Scientist: The target is the archaeal DNA-directed RNA polymerase subunit Rpo11: MELQLLDKDKDSIRIQLLDADMTLVQPIINELIKDEGVDEVRHITGHPELDLPVLSIKVNNGKPQTALKRAAKTLSNEYKEALENLK

The starting nanobody is: QLQLVESGGGLVQAGGSMRLSCAASGTLDINSMGWHRQAPGKQRELVARIGEGWIRYDDSVKGRFTISRDNTKNTVYLQMNSLKVEDTAVYYCAAIVFLRGGGTYRRYEYWGQGTQVTVSS

The predicted pose of the binder on its target:
């Protein structure tokens, strides 16, 4: 999954998700809304056959890209822990 | 459509202890719950909040107050120890919910009606 920056402000960021699958986007959203500093997460799909999805994140503290990194790290750790438990 | 009901407030002497409870009813998933307080003539201020994997306290209550939440995440408690006259206030329960509309998840706060805590010297 590849990301493209669309817009960046002090407390918000908009990114386009290249080759994104909805099964990858929803877990990221679920982690973001658990973050204390996150005020709004917007998932914008547009026309399903023509537009790539956009994720918009607004925070009340810190930087929005940091909140996204925390969410991704948490998901990565959860998957790593699940693989270890299979052995 | 989330309702919050506080209980446990009242009169207590300085140095004493008190426990507040707040129960949430409704169908919304709650991200975090906590307590704010408002003393006469002052702005409402955060006391403590608990979410998944984190707890936050105001500096004025650290070491004296403990927030906890039951397994269902629908009830939050505030154990208040070593109470001071300065802790006198109306204590409000708050719950944070993310509501989805048109692809947007937005943070909303729901509030209880408050419970009076009075600490006498």
């Amino acid at each position: 999954m590849e990301l493209q920056l669309l817009d960046k402000d002090k407390d918000s960021i908009r990114i386009q998700l290249l080759d994104a699958d909805m099964t990858l986007v929803q877990p990221i959203i679920n982690e973001l809304i658990k973050d204390e500093g996150v005020d709004e997460v917007r998932h914008i799909t547009g026309h399903p056959e023509l537009d790539l999805p956009v994720l918009s994140i607004k925070v009340n503290n810190g930087k929005p890209q940091t909140a996204l990194k925390r969410a991704a790290k948490t998901l990565s750790n959860e998957y790593k822990e699940a693989l270890e438990n299979l052995k | 459509q989330l309702q919050l009901v506080e209980s446990g407030g009242g009169l207590v002497q300085a140095g004493g202890s008190m426990r507040l409870s707040c129960a949430a009813s409704g169908t919304l998933d709650i991200n975090s719950m906590g307590w704010h307080r408002q003393a006469p003539g002052k702005q409402r201020e955060l006391v403590a909040r608990i979410g998944e994997g984190w707890i936050r306290y105001d500096d004025s209550v650290k070491g004296r107050f403990t927030i906890s939440r039951d397994n269902t995440k629908n009830t939050v408690y505030l154990q208040m120890n070593s109470l001071k006259v300065e802790d006198t206030a109306v204590y409000y329960c708050a719950a944070i919910v993310f509501l989805r509309g048109g692809g947007t998840y937005r943070r909303y706060e729901y509030w209880g009606q408050g419970t009076q805590v009075t600490v006498s010297s």

Colleague: Every structure and outcome here reflects a computed prediction of the interface, with nothing measured in a lab.

Scientist: Numbering sequentially along each chain, what do the binder mutations Trp54→Tyr, Leu99→Ile and Glu109→Asp do together?

Colleague: Trp54 in CDR2 rests against the target's Glu36, while the other two, in CDR3, make no lasting contact. Predicted affinity is essentially unchanged, so the starting design stays. Tyr54 just grazes target Lys34. The binder's Arg107 gains a hydrogen bond to the Glu36 backbone, but its Glu52 loses a salt bridge to Lys34, and these changes may cancel.

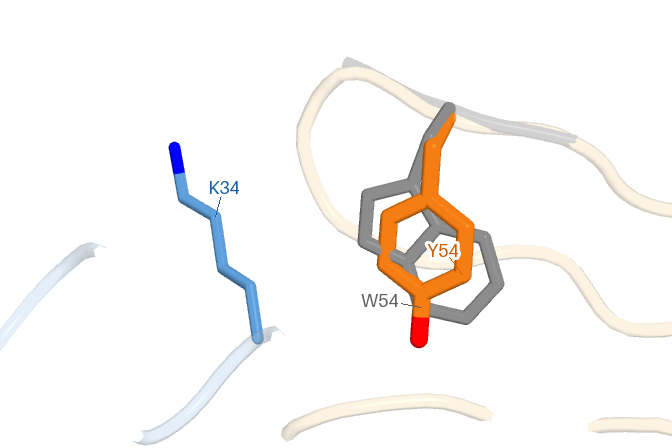
Trp54→Tyr near target Lys34, with the old binder overlaid on the new pose, the old side chain gray, the new one orange and the target blue. Here and below, any dashes link polar atoms that lie close in one sampled model; the discussion ignores those that don't recur across predictions.

Scientist: What about Gly53→Arg in CDR2?

Colleague: Gly53 has no steady partner on the target. This variant comes out far ahead in the prediction and becomes the best design so far. Arg53 forms salt bridges with the target's Glu31 and Glu78 and lies against its Lys34 and Thr74. Pairing with those helical glutamates apparently outweighs the nearby positive charge of Lys34.

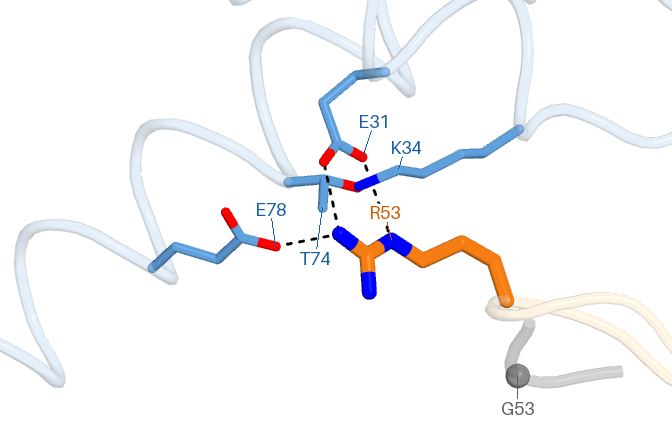
Gly53→Arg with target Glu31, Lys34, Thr74 and Glu78.

Scientist: With Arg53 in place, how does Tyr105→Arg fare?

Colleague: Tyr105 in CDR3 hydrogen-bonds to the target's Gln26, leans on its Ile29 and pairs backbone to backbone with its Val41. The mutation is predicted to destabilize the complex severely and is dropped. No reliable pose emerges, but a charged group probably suits the nonpolar surface of Ile29 poorly.

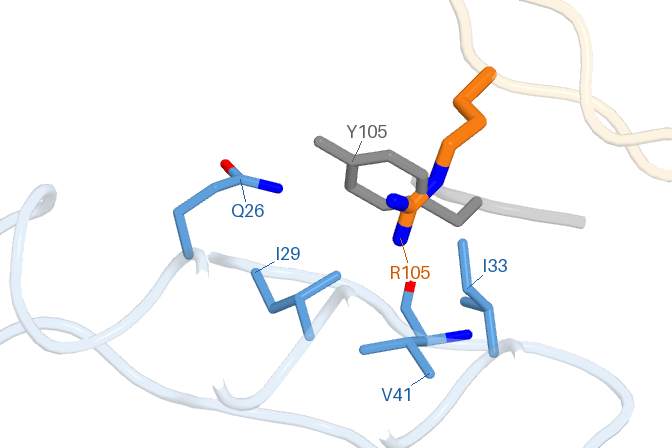
Tyr105→Arg overlaid on the earlier pose, with target Gln26, Ile29, Ile33 and Val41.

Scientist: And Asn31→Trp in CDR1?

Colleague: Asn31 hydrogen-bonds to the backbone of target Ile33. Predicted affinity decreases sharply, so asparagine stays. The variant's placement is uncertain, though a bulky indole may not fit where a small amide approaches the target's main chain.

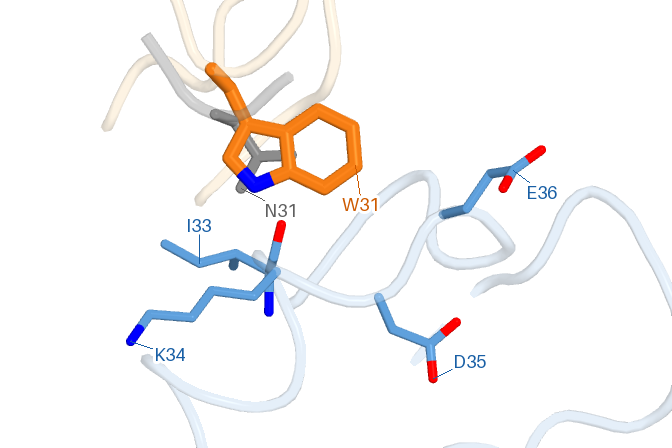
Asn31→Trp beside target Ile33, Lys34, Asp35 and Glu36.

Scientist: What does Gly103→Ala do?

Colleague: Gly103 in CDR3 shares a backbone hydrogen bond with target His43. The variant comes out level in the prediction and is not kept. Alanine preserves that bond, and the binder's Thr104 gains one to target Arg42. There seems to be room for a methyl group, but little benefit.

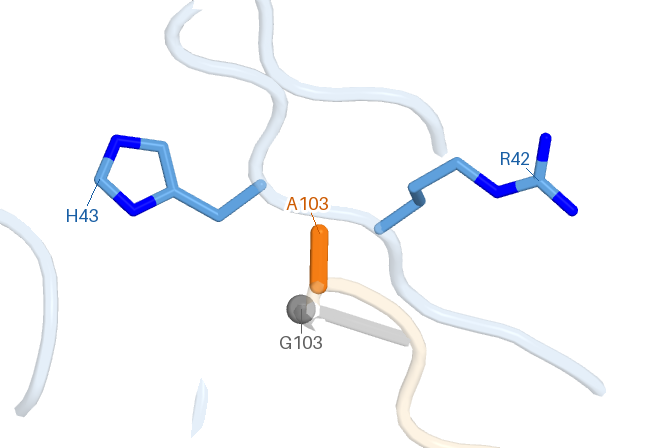
Gly103→Ala with target Arg42 and His43.

Scientist: How about Phe98→Arg, also in CDR3?

Colleague: Phe98 sits against the target's Ile33 and Asp39. Arginine is predicted to diminish binding greatly, so phenylalanine remains. The binder has no dependable pose. Although Asp39 offers an opposite charge, covering Ile33 with a nonpolar ring probably matters more.

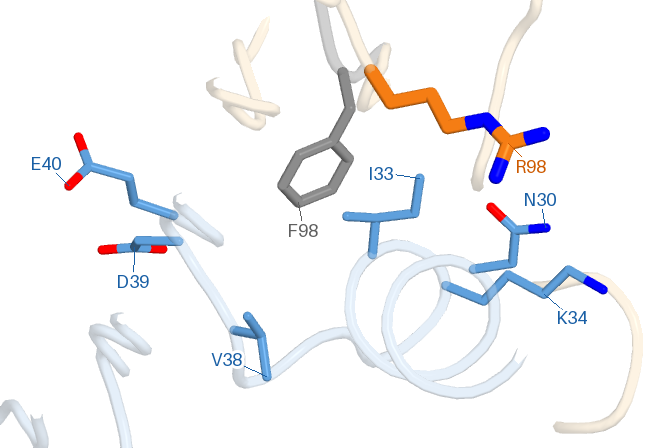
Phe98→Arg among target Asn30, Ile33, Lys34, Val38, Asp39 and Glu40.

Scientist: What if Asn31→Asp, Arg53→Leu and Arg56→Asn are combined?

Colleague: Asn31 bonds to the target's Ile33 backbone, Arg53 pairs with its Glu31 and Glu78, and Arg56 in CDR2 forms a salt bridge with its Glu36. This variant falls far behind in the prediction and is discarded. It cannot be placed with confidence. Removing positive charges and adding a negative one plausibly hurts against this acidic surface, but no single mutation can be blamed.

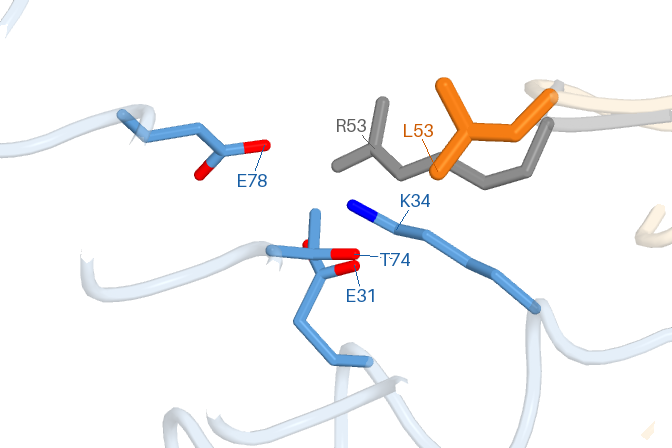
Arg53→Leu overlaid on the earlier pose, with target Glu31, Lys34, Thr74 and Glu78.

Scientist: And Arg56→Gln alone?

Colleague: Arg56 lies along target Glu36 as well as pairing with its charge. Predicted affinity decreases, and arginine is retained. Glutamine only brushes Glu36, which suggests that a shorter, neutral side chain cannot replace the salt bridge.

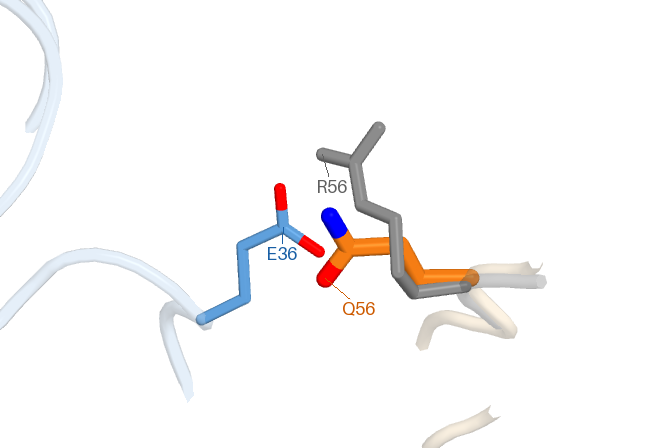
Arg56→Gln next to target Glu36.

Scientist: What happens with Phe98→Trp?

Colleague: This replaces the ring touching the target's Ile33 and Asp39. It is predicted to destabilize the complex greatly, so Phe98 stays. Without a trustworthy pose the reason is uncertain, but being aromatic seems insufficient, and the larger ring may not fit.

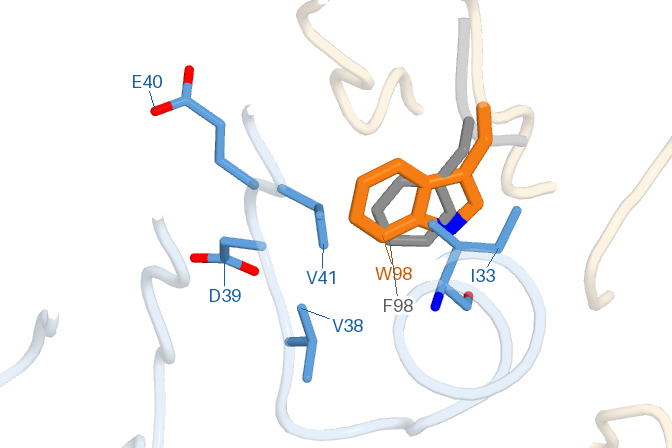
Phe98→Trp with target Ile33, Val38, Asp39, Glu40 and Val41.

Scientist: How does Ser32→Ala in CDR1 do?

Colleague: Ser32 makes no persistent contact with the target. Predicted affinity increases, making this the best design so far. Alanine makes none either, so contacts do not explain the gain. An effect on the loop's shape is one possibility.

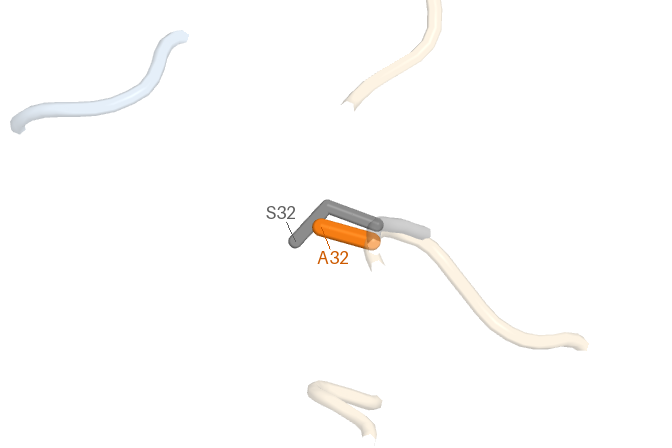
Ser32→Ala, with no target residue close enough to draw.

Scientist: Building on Ala32, what about Arg100→Gln?

Colleague: Arg100 in CDR3 has no regular target partner. Predicted binding holds about steady, and the mutation is not adopted. Glutamine finds no partner either, so this charge appears dispensable.

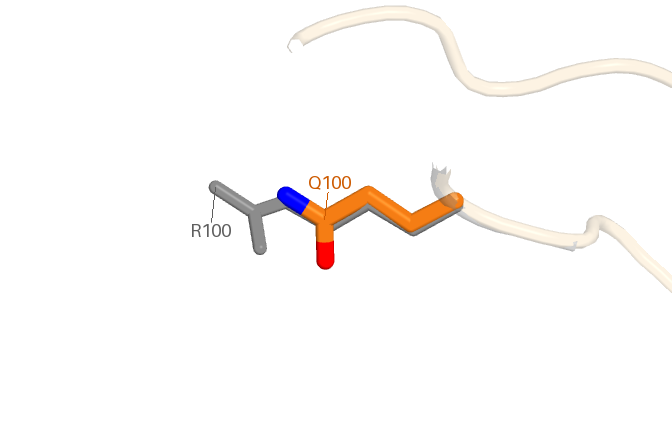
Arg100→Gln, with no target residue within drawing range.

Scientist: What comes of Arg56→Lys, Phe98→Tyr and Gly103→Ser together?

Colleague: Arg56 pairs with target Glu36, Phe98 covers target Ile33, Val38 and Asp39, and Gly103 bonds to the backbone of target His43. The combination is predicted to diminish binding sharply and is set aside. Lys56 keeps the salt bridge but not the packing, and Ser103 keeps the backbone bond. Tyr98 still touches Ile33 and Val38, loses Asp39, and hydrogen-bonds to the target backbone at Asp35 and Val38. The binder's Thr104 also comes off target Arg42. Burying a hydroxyl may cost more than its hydrogen bonds repay, but the mutations' effects cannot be separated.

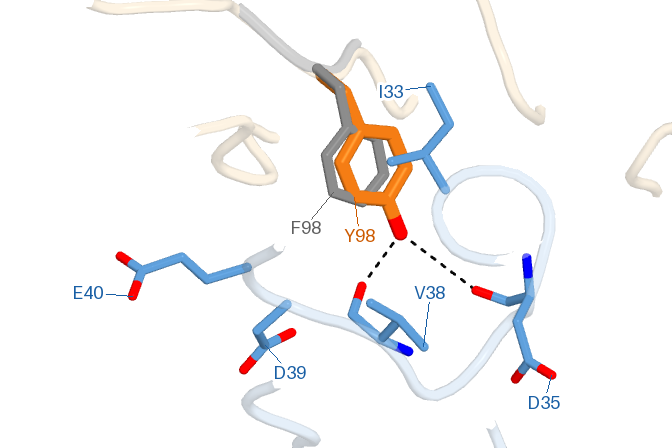
Phe98→Tyr amid target Ile33, Asp35, Val38, Asp39 and Glu40.

Scientist: And the reversal, Arg53→Gly?

Colleague: Arg53 bridges the target's Glu31 and Glu78 and rests on its Lys34. The variant comes out behind in the prediction, so Arg53 stays. Glycine loses all those contacts, supporting the idea that they account for arginine's advantage.

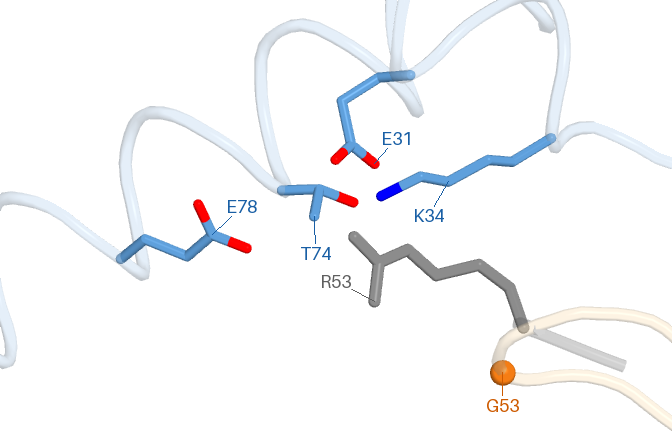
Arg53→Gly with target Glu31, Lys34, Thr74 and Glu78.

Scientist: What does Tyr108→Val in CDR3 do?

Colleague: Tyr108 does not consistently touch the target. Predicted affinity is about the same, leaving the best design so far as it is. Valine makes no lasting contact either, and the binder's Thr104 loses its packing against target Arg42 at no apparent cost.

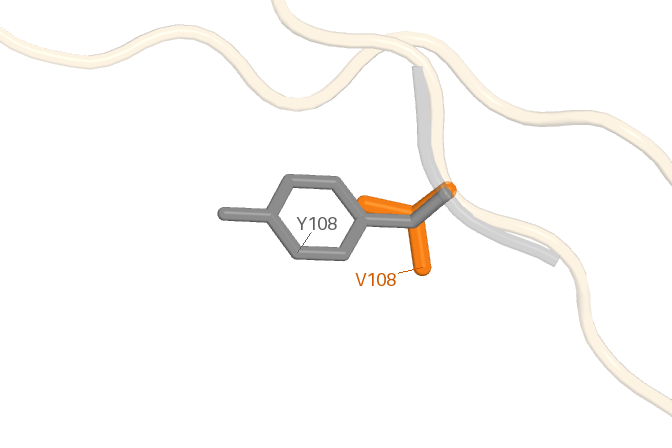
Tyr108→Val, with no target residue near enough to show.

Scientist: How about Arg53→Lys, Phe98→Leu and Thr104→Ile?

Colleague: Arg53 reaches target Glu31 and Glu78, Phe98 covers target Ile33, Val38 and Asp39, and Thr104 in CDR3 lies against Glu40 and Arg42 on a target strand. Predicted affinity decreases steeply, and none of the mutations is kept. No convincing pose results. Preserving charge at 53 and nonpolar character at 98 may not be enough without the same shapes, though Ile104 could equally be responsible.

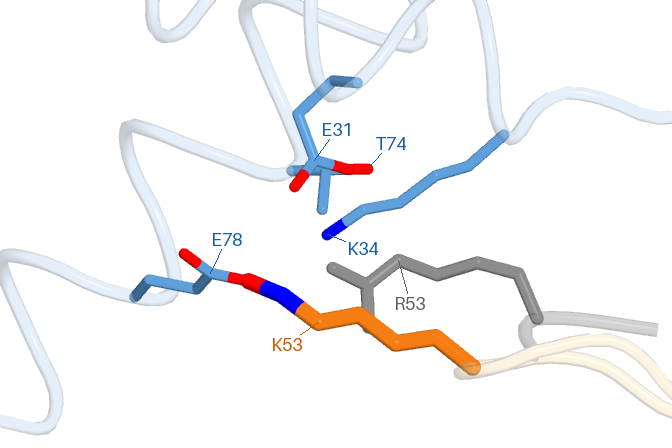
Arg53→Lys near target Glu31, Lys34, Thr74 and Glu78.

Scientist: What about Trp54→Tyr, Arg100→Gln and Tyr108→Thr?

Colleague: In the best design so far, Trp54 rests on target Glu36 and hydrogen-bonds to the backbone of target Lys34, while Arg100 and Tyr108 lack steady contacts. The set is predicted to boost binding, and all three mutations are carried forward. Tyr54 stays against Glu36 without that hydrogen bond, and Gln100 and Thr108 remain unengaged. Elsewhere, the binder's Arg49 gains a salt bridge to Glu36, its Tyr105 settles against target Val41, and its Thr104 leaves target Arg42. The new contacts may explain the gain, but no single mutation earns the credit: Gln100 alone was neutral, as was Tyr54 in another combination.

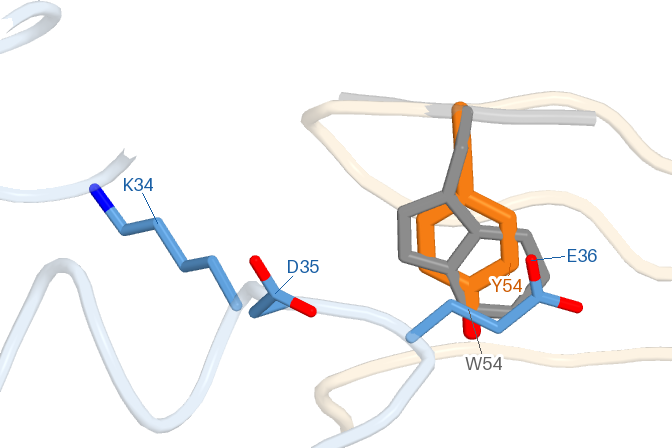
Trp54→Tyr beside target Lys34, Asp35 and Glu36.

Scientist: And Tyr105→Asn on that design?

Colleague: Tyr105 hydrogen-bonds to target Gln26, packs against target Ile29 and Val41, and pairs with the Val41 backbone. The mutation is predicted to destabilize the complex, so tyrosine stays. Asparagine keeps only the backbone bond, suggesting that the ring and its hydroxyl supply something neither asparagine nor arginine can.

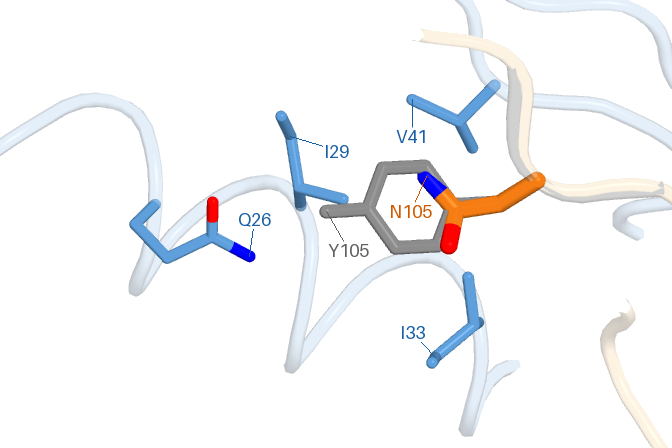
Tyr105→Asn with target Gln26, Ile29, Ile33 and Val41.

Scientist: Which design is best overall?

Colleague: The one carrying Ser32→Ala, Gly53→Arg, Trp54→Tyr, Arg100→Gln and Tyr108→Thr. It comes out far ahead of the start in the prediction, with a confidently modelled interface. Its sequence is: QLQLVESGGGLVQAGGSMRLSCAASGTLDINAMGWHRQAPGKQRELVARIGERYIRYDDSVKGRFTISRDNTKNTVYLQMNSLKVEDTAVYYCAAIVFLQGGGTYRRTEYWGQGTQVTVSS

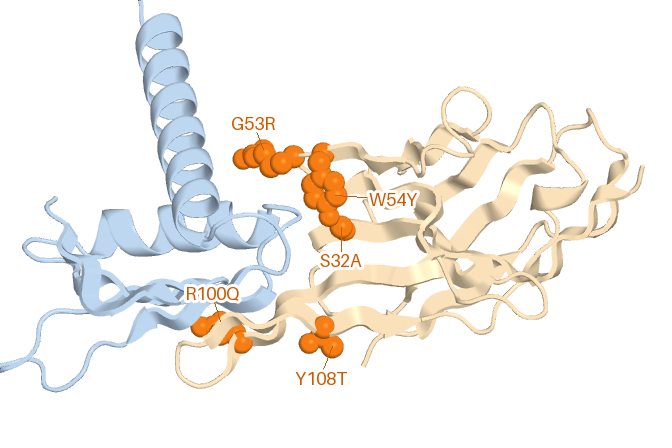
The final complex, with the target pale blue, the binder pale orange and the side chains that differ from the start as orange spheres.

Scientist: So what does this target want from a binder?

Colleague: The predictions favor positive side chains that reach its glutamates. The clearest cases are the binder's Arg53, at target Glu31 and Glu78, and its Arg56, at target Glu36. Binder Arg49, Arg106 and Glu52 also pair with target Glu36, Glu40 and Lys34 respectively, though no variant tests them.

They also favor a CDR3 whose backbone at 103, 105 and 107 pairs with the target strand at His43, Val41 and Asp39. Alongside it, phenylalanine at binder position 98 covers target Ile33 and Val38, and tyrosine at 105 combines nonpolar packing with a hydrogen bond to target Gln26. Elsewhere in the binder, they favor asparagine at 31 to reach the target backbone and alanine over serine at 32, while tyrosine or tryptophan can serve at 54. Positions 100 and 108 tolerate the changes tried.

The changes to avoid, on these predictions, are removing the positive charge at 53 or 56, putting tryptophan at 31, replacing Phe98 with a charged or larger side chain, and giving up the ring of Tyr105.